# Editing a minibinder against RNA polymerase subunit Rpo5

Target, DNA-directed RNA polymerase subunit Rpo5: MTKKFNVLEHELVPDHILLTEEETQEVLKKYGITRGQLPKIKASDVVVKQIGAKPGDVIKIIRKSLTAGRAVAYRLVIE

Starting binder, 78 residues: SRGEELLEKFLSASKKEAIKAGDELVTFLENNFSNKRLTRRMIEIIYLYAYFKANGIPSEAFMEFAEEELKNTLKILQ

Here is the predicted structure of the unmutated complex.
């Protein structure tokens, strides 16, 4: 299954990267916000499940827009 | 506009109607715009979005990206 085709590997699906706690604290400090102030993403999301992220984790999402270029966002995983 | 109406119809389409609404939007794009780079990109997004919706795949970041990318690209084409 995972070797032949995985729609989640399509280039149009944003990359989801699970951050360590240290990386999370660096991001929160950089933007001057708390974890709870981050936009949210559900743990049931198929890509969130694929990378093994759990509620309370922070993920880095990388979008590759043809018109706007590469953009990075951070989201808090919630139930 | 006609393009914006078809896009909103596609984005609001039910799980069962997503592919059909996508086909209608693709036909409109192919018949009304000559910019192949942008229209081909939109068509790829349309069918991937329809696939996720028709199969009930919960993918918030992709679905939001796709909606935004489609809207922005349509504005550029028009």
């Amino acid at each position: 299954m995972t070797k032949k085709f995985n729609v989640l590997e399509h280039e149009l699906v944003p990359d989801h990267i699970l951050l360590t706690e240290e990386e999370t604290q660096e991001v929160l400090k950089k933007y001057g916000i708390t974890r709870g102030q981050l936009p949210k993403i559900k743990a049931s999301d198929v890509v969130v499940k694929q990378i093994g992220a759990k509620p309370g984790d922070v993920i880095k999402i990388i979008r590759k827009s043809l018109t706007a270029g590469r953009a990075v966002a951070y989201r808090l995983v919630i139930e | 506009s006609r393009g914006e109406e078809l896009l909103e119809k596609f984005l609001s389409a039910s799980k069962k109607e997503a592919i059909k609404a996508g086909d209608e939007l693709v036909t409109f794009l192919e018949n009304n715009f000559s910019n192949k780079r942008l229209t081909r990109r939109m068509i790829e997004i349309i069918y991937l979005y329809a696939y996720f919706k028709a199969n009930g795949i919960p993918s918030e970041a992709f679905m939001e990206f796709a909606e935004e990318e489609l809207k922005n690209t349509l504005k550029i084409l028009q």

The binder meets the target with its third and fourth helices and the loop between them. Helix 3 lies along the target's Val7, Leu8 and the loop from His10 to Pro14, and also reaches Leu66. The binder's loop sits against the target's Val46. Helix 4 runs from the target's Asp45, past the strand residues Ile61, Arg63 and Arg75, to the loop carrying Ser65 through Thr67.

All structures and outcomes here are computed predictions of the interface, not measurements. Each mutant is made from the best design so far, the incumbent, and compared with it.

## A61L

The binder's Ala61, in helix 4, rests against the target's Ile61. So, the A61L mutant versus the incumbent: the mutant is predicted to bind more weakly.

It has no reliable docked arrangement, so its contacts are unknown. Leucine keeps the hydrophobic character but adds bulk, which suggests there is little spare room here.

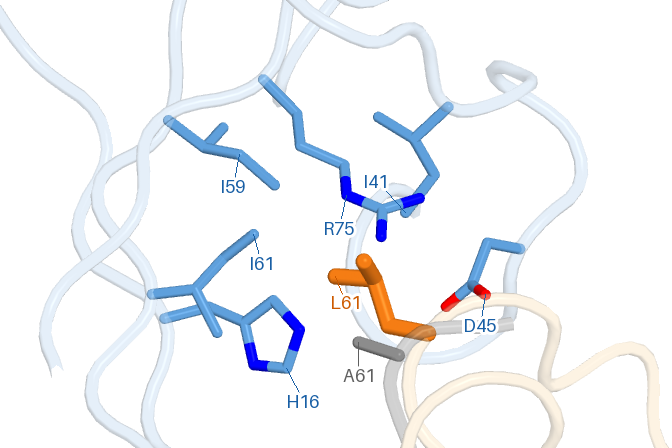
A61L with the target's His16, Ile41 and Ile61 nearby, showing the old side chain in gray, the new one in orange and target residues in blue. Only one of the repeated predictions is pictured each time, with dashes for its possible hydrogen bonds; the discussion ignores those that don't recur across predictions.

## A61E

The same alanine, facing the target's Ile61, becomes a glutamate. A61E leaves the design a weaker binder in the prediction.

Again the complex cannot be placed with confidence. A charge beside isoleucine may be costly, but what both replacements share is greater size, so crowding is the simpler inference. Ala61 stays.

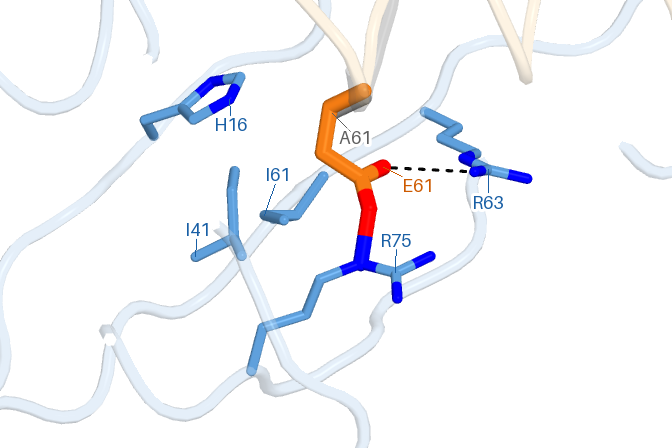
A61E among the target's Ile61, Arg63 and Arg75.

## E60Q

The binder's Glu60, early in helix 4, hydrogen-bonds through its backbone to the target's Asp45. As for the consequences of E60Q, predicted binding improves.

Gln60 keeps that bond, adds one to the backbone of the target's Lys40 and packs against Ile41. Swapping a carboxylate for an amide removes a negative charge near Asp45 and supplies a hydrogen-bond donor, and either could help. E60Q is carried forward.

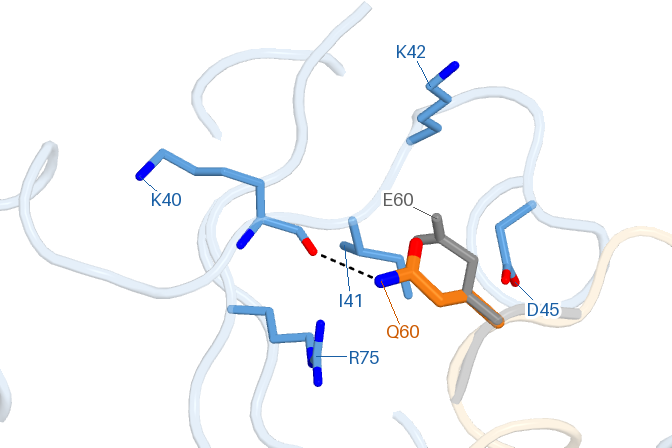
E60Q beside the target's Lys40, Ile41 and Asp45.

## E69T

The binder's Glu69, in helix 4, lies against the target's Ser65 and hydrogen-bonds both to it and to the backbone of Leu66. With E69T, the binder is expected to bind much less avidly.

No dependable pose emerges. Threonine is probably too short to take over those bonds to the target's loop, and its branched side chain is less comfortable in a helix.

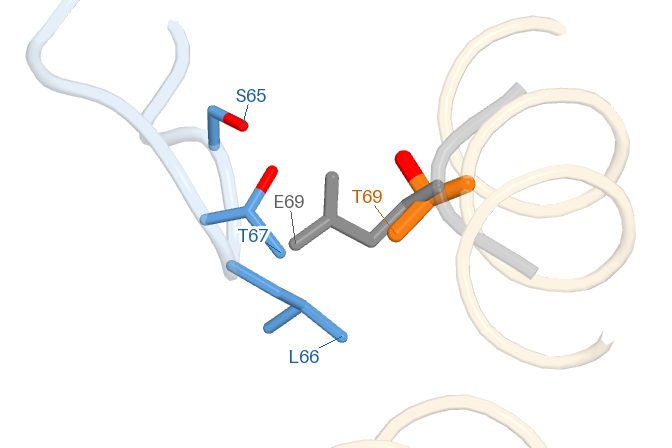
E69T at the target's Ser65, Leu66 and Thr67.

## E64Q

The binder's Glu64, also in helix 4, forms a salt bridge with the target's Arg75. A quick look at E64Q: it seems to hurt predicted binding badly.

The docking becomes uncertain. Glutamine has nearly the shape of glutamate, so the lost charge is the likely cause. The same swap is favored at position 60, but that residue neighbors an aspartate, while this one faces an arginine.

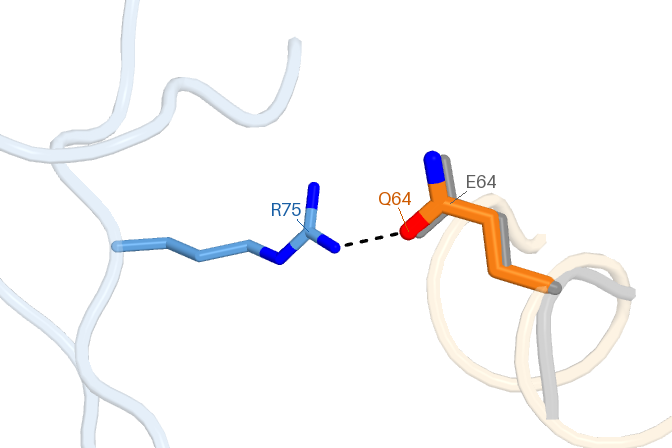
E64Q opposite the target's Arg75.

## R41E

In the incumbent, Arg41 of helix 3 makes a salt bridge with the target's Glu11 and lies across Leu12 and Leu66. In this model, R41E appears to leave the binder far worse at binding the target.

The mutant has no trustworthy pose. Charge reversal would turn attraction to Glu11 into repulsion, with the binder's Glu44 already close by. A shorter side chain would probably also cover less of the two leucines.

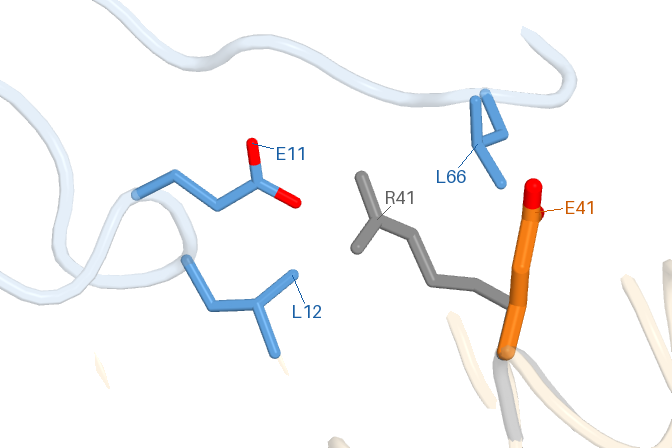
R41E, overlaid on the earlier design's pose, with the target's Glu11, Leu12 and Leu66.

## I45Y

The binder's Ile45, in helix 3, packs against the target's Leu12. Set against the incumbent, the I45Y mutant is predicted to bind far more weakly.

How it would sit on the target is unclear. Several binder side chains gather around Leu12, and a large ring with a polar tip may not fit among them.

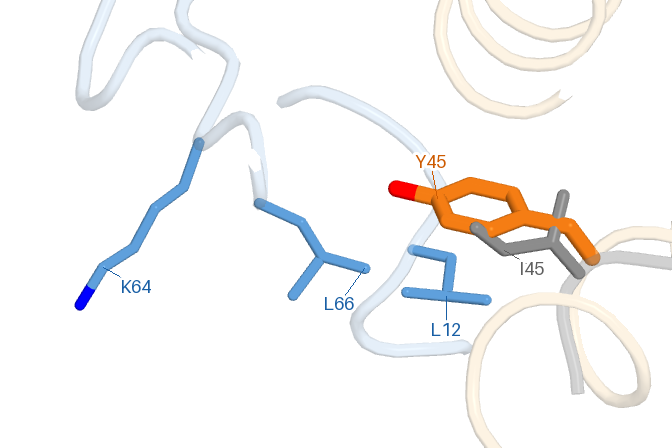
I45Y near the target's Leu12, Lys64 and Leu66.

## L48Q

A turn further along helix 3, the binder's Leu48 contacts the target's His10 and Leu12. L48Q makes for a much weaker binder, by the computation.

There is no convincing docked structure to inspect. Presumably a polar amide is a poor substitute for leucine against Leu12, since it gives up bonds to water when buried.

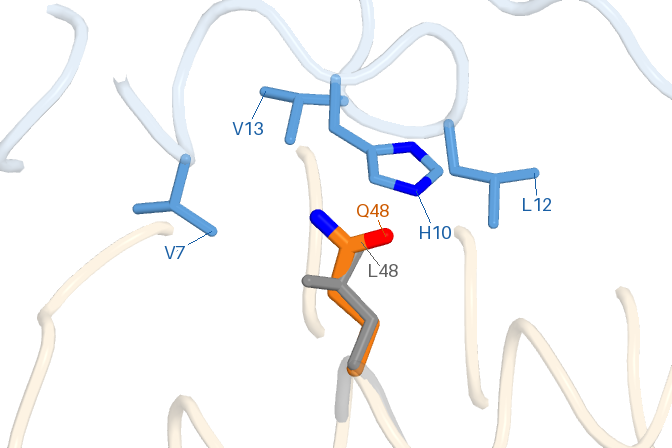
L48Q, superimposed on the earlier design's pose, with the target's Val7, His10, Leu12 and Val13.

## F65Q

The binder's Phe65, in helix 4, spans the target's Leu12, Pro14, Arg63, Lys64 and Ser65. Here the consequence of F65Q is that modelled binding worsens sharply.

The prediction no longer settles on a pose. The ring bridges two separate stretches of the target, and a narrower, polar glutamine likely cannot supply that broad nonpolar surface.

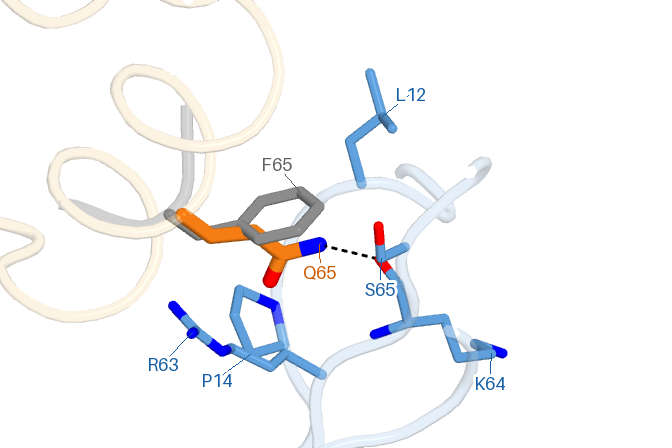
F65Q with the target's Leu12, Pro14 and Arg63 through Ser65.

## L48K

The binder's Leu48, against the target's His10 and Leu12, now becomes lysine. With L48K, the binder may well bind far less avidly, the prediction suggests.

Its placement is unreliable too. Lysine has a hydrocarbon stem but ends in a charge, and together with L48Q this points to a site that needs a nonpolar residue.

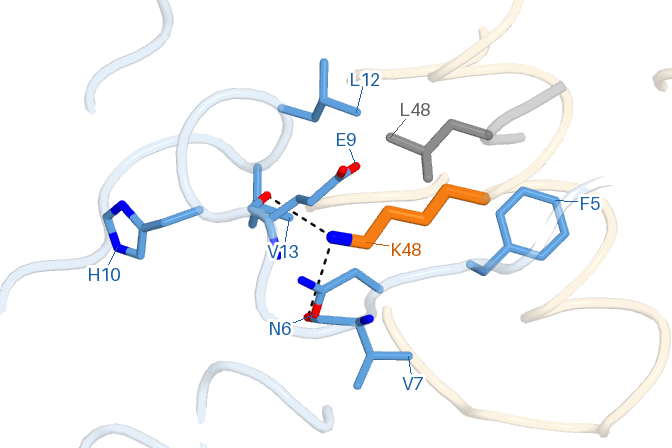
L48K near the target's Val7, His10, Leu12 and Val13.

## N72R

The binder's Asn72, late in helix 4, has no consistent contact with the target. The short version on N72R: it seems to help predicted binding.

Arg72 packs against the target's Thr67 and Ala68. No salt bridge appears, so the benefit probably comes from reach, with the long side chain lying along a loop that asparagine does not engage. The incumbent now carries E60Q/N72R.

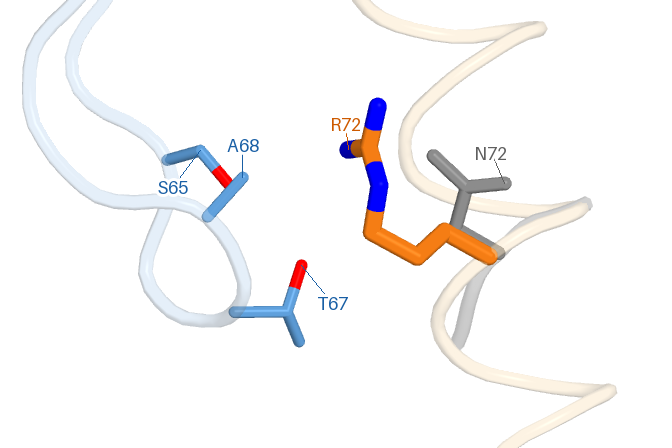
N72R beside the target's Ser65, Thr67 and Ala68.

## E64D

The binder's Glu64, paired with the target's Arg75, is shortened by one methylene. In this model, E64D appears to leave the binder worse at binding the target.

Asp64 still makes the salt bridge, but the binder's Arg72 loses its contact with Thr67. The shorter acid may require helix 4 to shift slightly. Considering E64Q as well, charge seems to matter most here and length second. Glu64 stays.

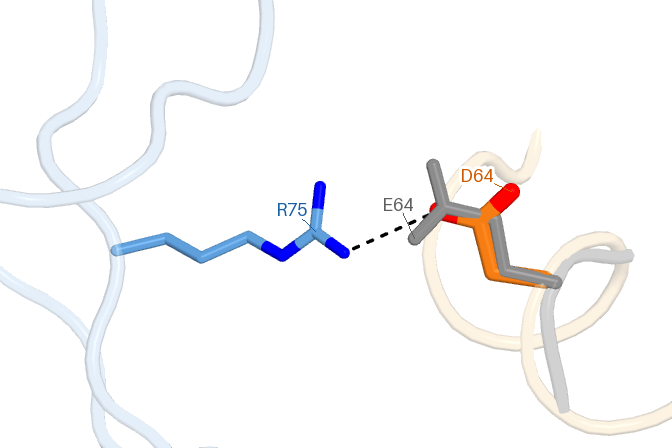
E64D opposite the target's Arg75.

## P58H

The binder's Pro58, in the loop between helices 3 and 4, makes a backbone-to-backbone hydrogen bond with the target's Val46. So, P58H versus the incumbent: the mutant is predicted to bind far more tightly.

His58 keeps that bond and shows no new contact of its own, while the binder's Ala61 gains one with the target's Pro14. Histidine may let the loop and helix 4 seat differently, though the contacts do not account for a gain this large. The incumbent becomes P58H/E60Q/N72R.

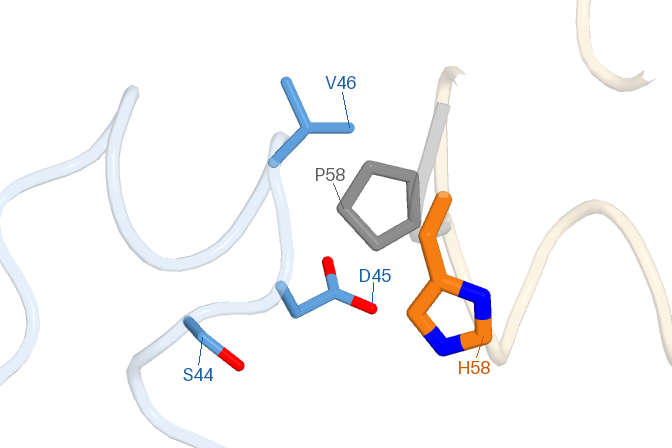
P58H alongside the target's Ser44, Asp45 and Val46.

## L48M

The binder's Leu48 still rests on the target's His10 and Leu12, and the replacement is methionine. L48M yields a weaker binder in the computed comparison.

Met48 touches the same partners, and the penalty is smaller than those for glutamine and lysine on the earlier incumbent. Nonpolar character seems to preserve the pose, while leucine's branched, less flexible shape may fit best. Leu48 stays.

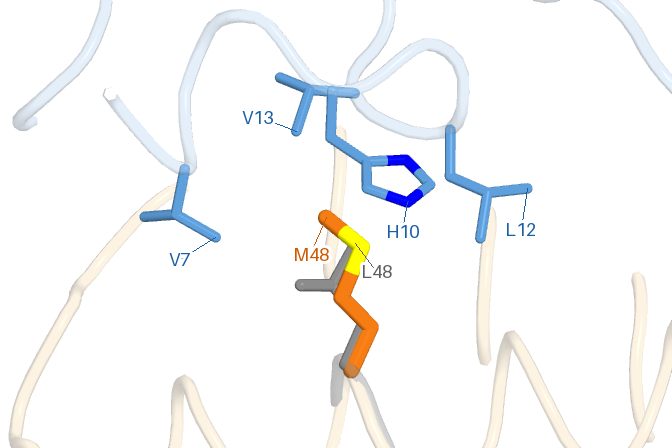
L48M with the target's Val7, His10, Leu12 and Val13.

## K71R

The binder's Lys71, in helix 4, makes no lasting contact with the target. As for the effect of K71R, predicted binding holds about level.

Arg71 finds no partner either. Unlike its neighbor at 72, this position apparently offers arginine nothing to reach, and the charge is unchanged. The incumbent keeps its lysine.

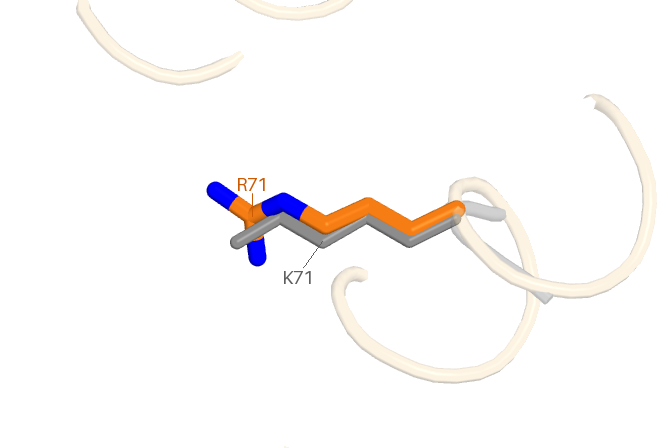
K71R, with no target residue close enough to be drawn.

## H58K

The binder's His58 holds the backbone hydrogen bond to the target's Val46. With H58K, the binder is expected to bind much less avidly.

Lys58 retains the bond, just as proline and histidine do, so the contacts leave the difference unexplained. Merely removing proline seems insufficient, and something about histidine, perhaps its compact, mostly neutral ring, may suit this spot. His58 stays.

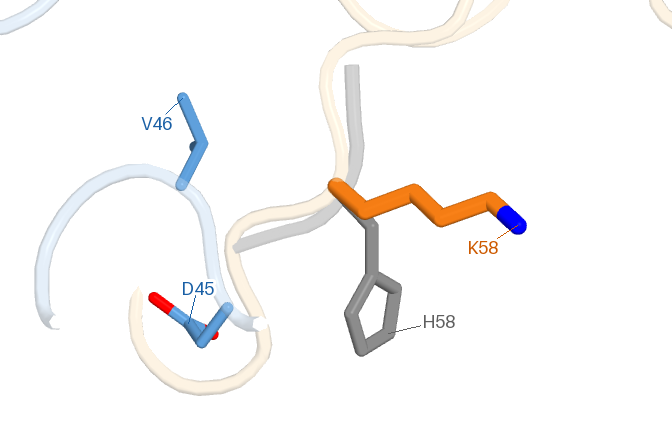
H58K next to the target's Asp45 and Val46.

## I45Y with P58H/E60Q/N72R

The binder's Ile45, packed against the target's Leu12, is changed to tyrosine again, now with His58 and Arg72 present. A quick look at I45Y in this background: it seems to hurt predicted binding severely.

This time there is a pose, and Tyr45 still touches Leu12. The binder's Leu38 gains contact with the target's Leu66, Gln60 regains a bond to the Lys40 backbone that the incumbent lacks, and Ala61 meets His16. Meanwhile Ala61 loses the target's Pro14, and Phe65 loses Lys64. Such scattered changes suggest that the bulky ring displaces the binder, and the new contacts do not compensate. Ile45 stays.

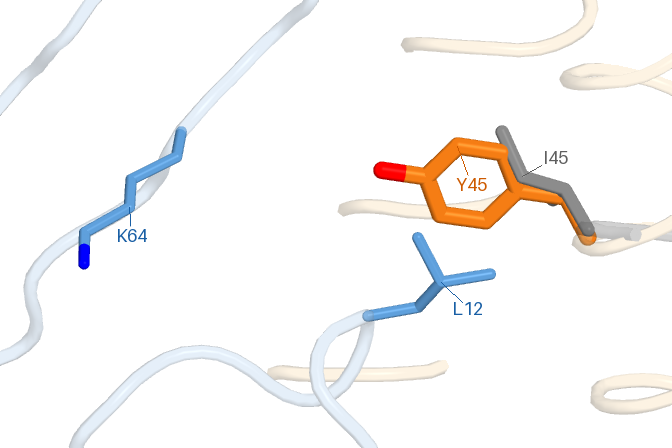
I45Y with the target's Leu12 and Lys64.

## The resulting design

The best design is P58H/E60Q/N72R: SRGEELLEKFLSASKKEAIKAGDELVTFLENNFSNKRLTRRMIEIIYLYAYFKANGIHSQAFMEFAEEELKRTLKILQ

It is predicted to bind far better than the starting design, with a confidently modelled interface.

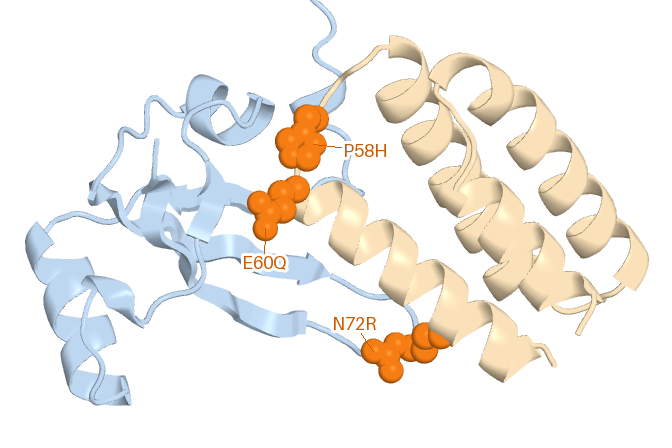
The whole complex, with the target in pale blue, the binder in pale orange and the side chains changed by P58H/E60Q/N72R as orange spheres.

## What this target wants from a binder

The predictions favor a closely fitted nonpolar center over the target's Leu12 and Pro14: isoleucine at binder position 45, leucine at 48, phenylalanine at 65 and a small alanine at 61. The binder's Tyr51, Phe52, Ile57 and Phe62 add hydrophobic contacts, though their importance is untested.

Around that center, they favor long polar side chains with matching partners. The binder's Arg41 pairs with the target's Glu11, Glu64 pairs with Arg75, and Glu69 hydrogen-bonds to the loop from Ser65 to Thr67. The modelled gains come at the edges, from histidine at 58, neutral glutamine at 60 near the target's Asp45, and arginine at 72 reaching Thr67 and Ala68.

The predictions disfavor extra bulk at 45 or 61, polar residues at 48 or 65, loss or reversal of charge at 64 or 41, shorter side chains at 64 or 69, and lysine at 58.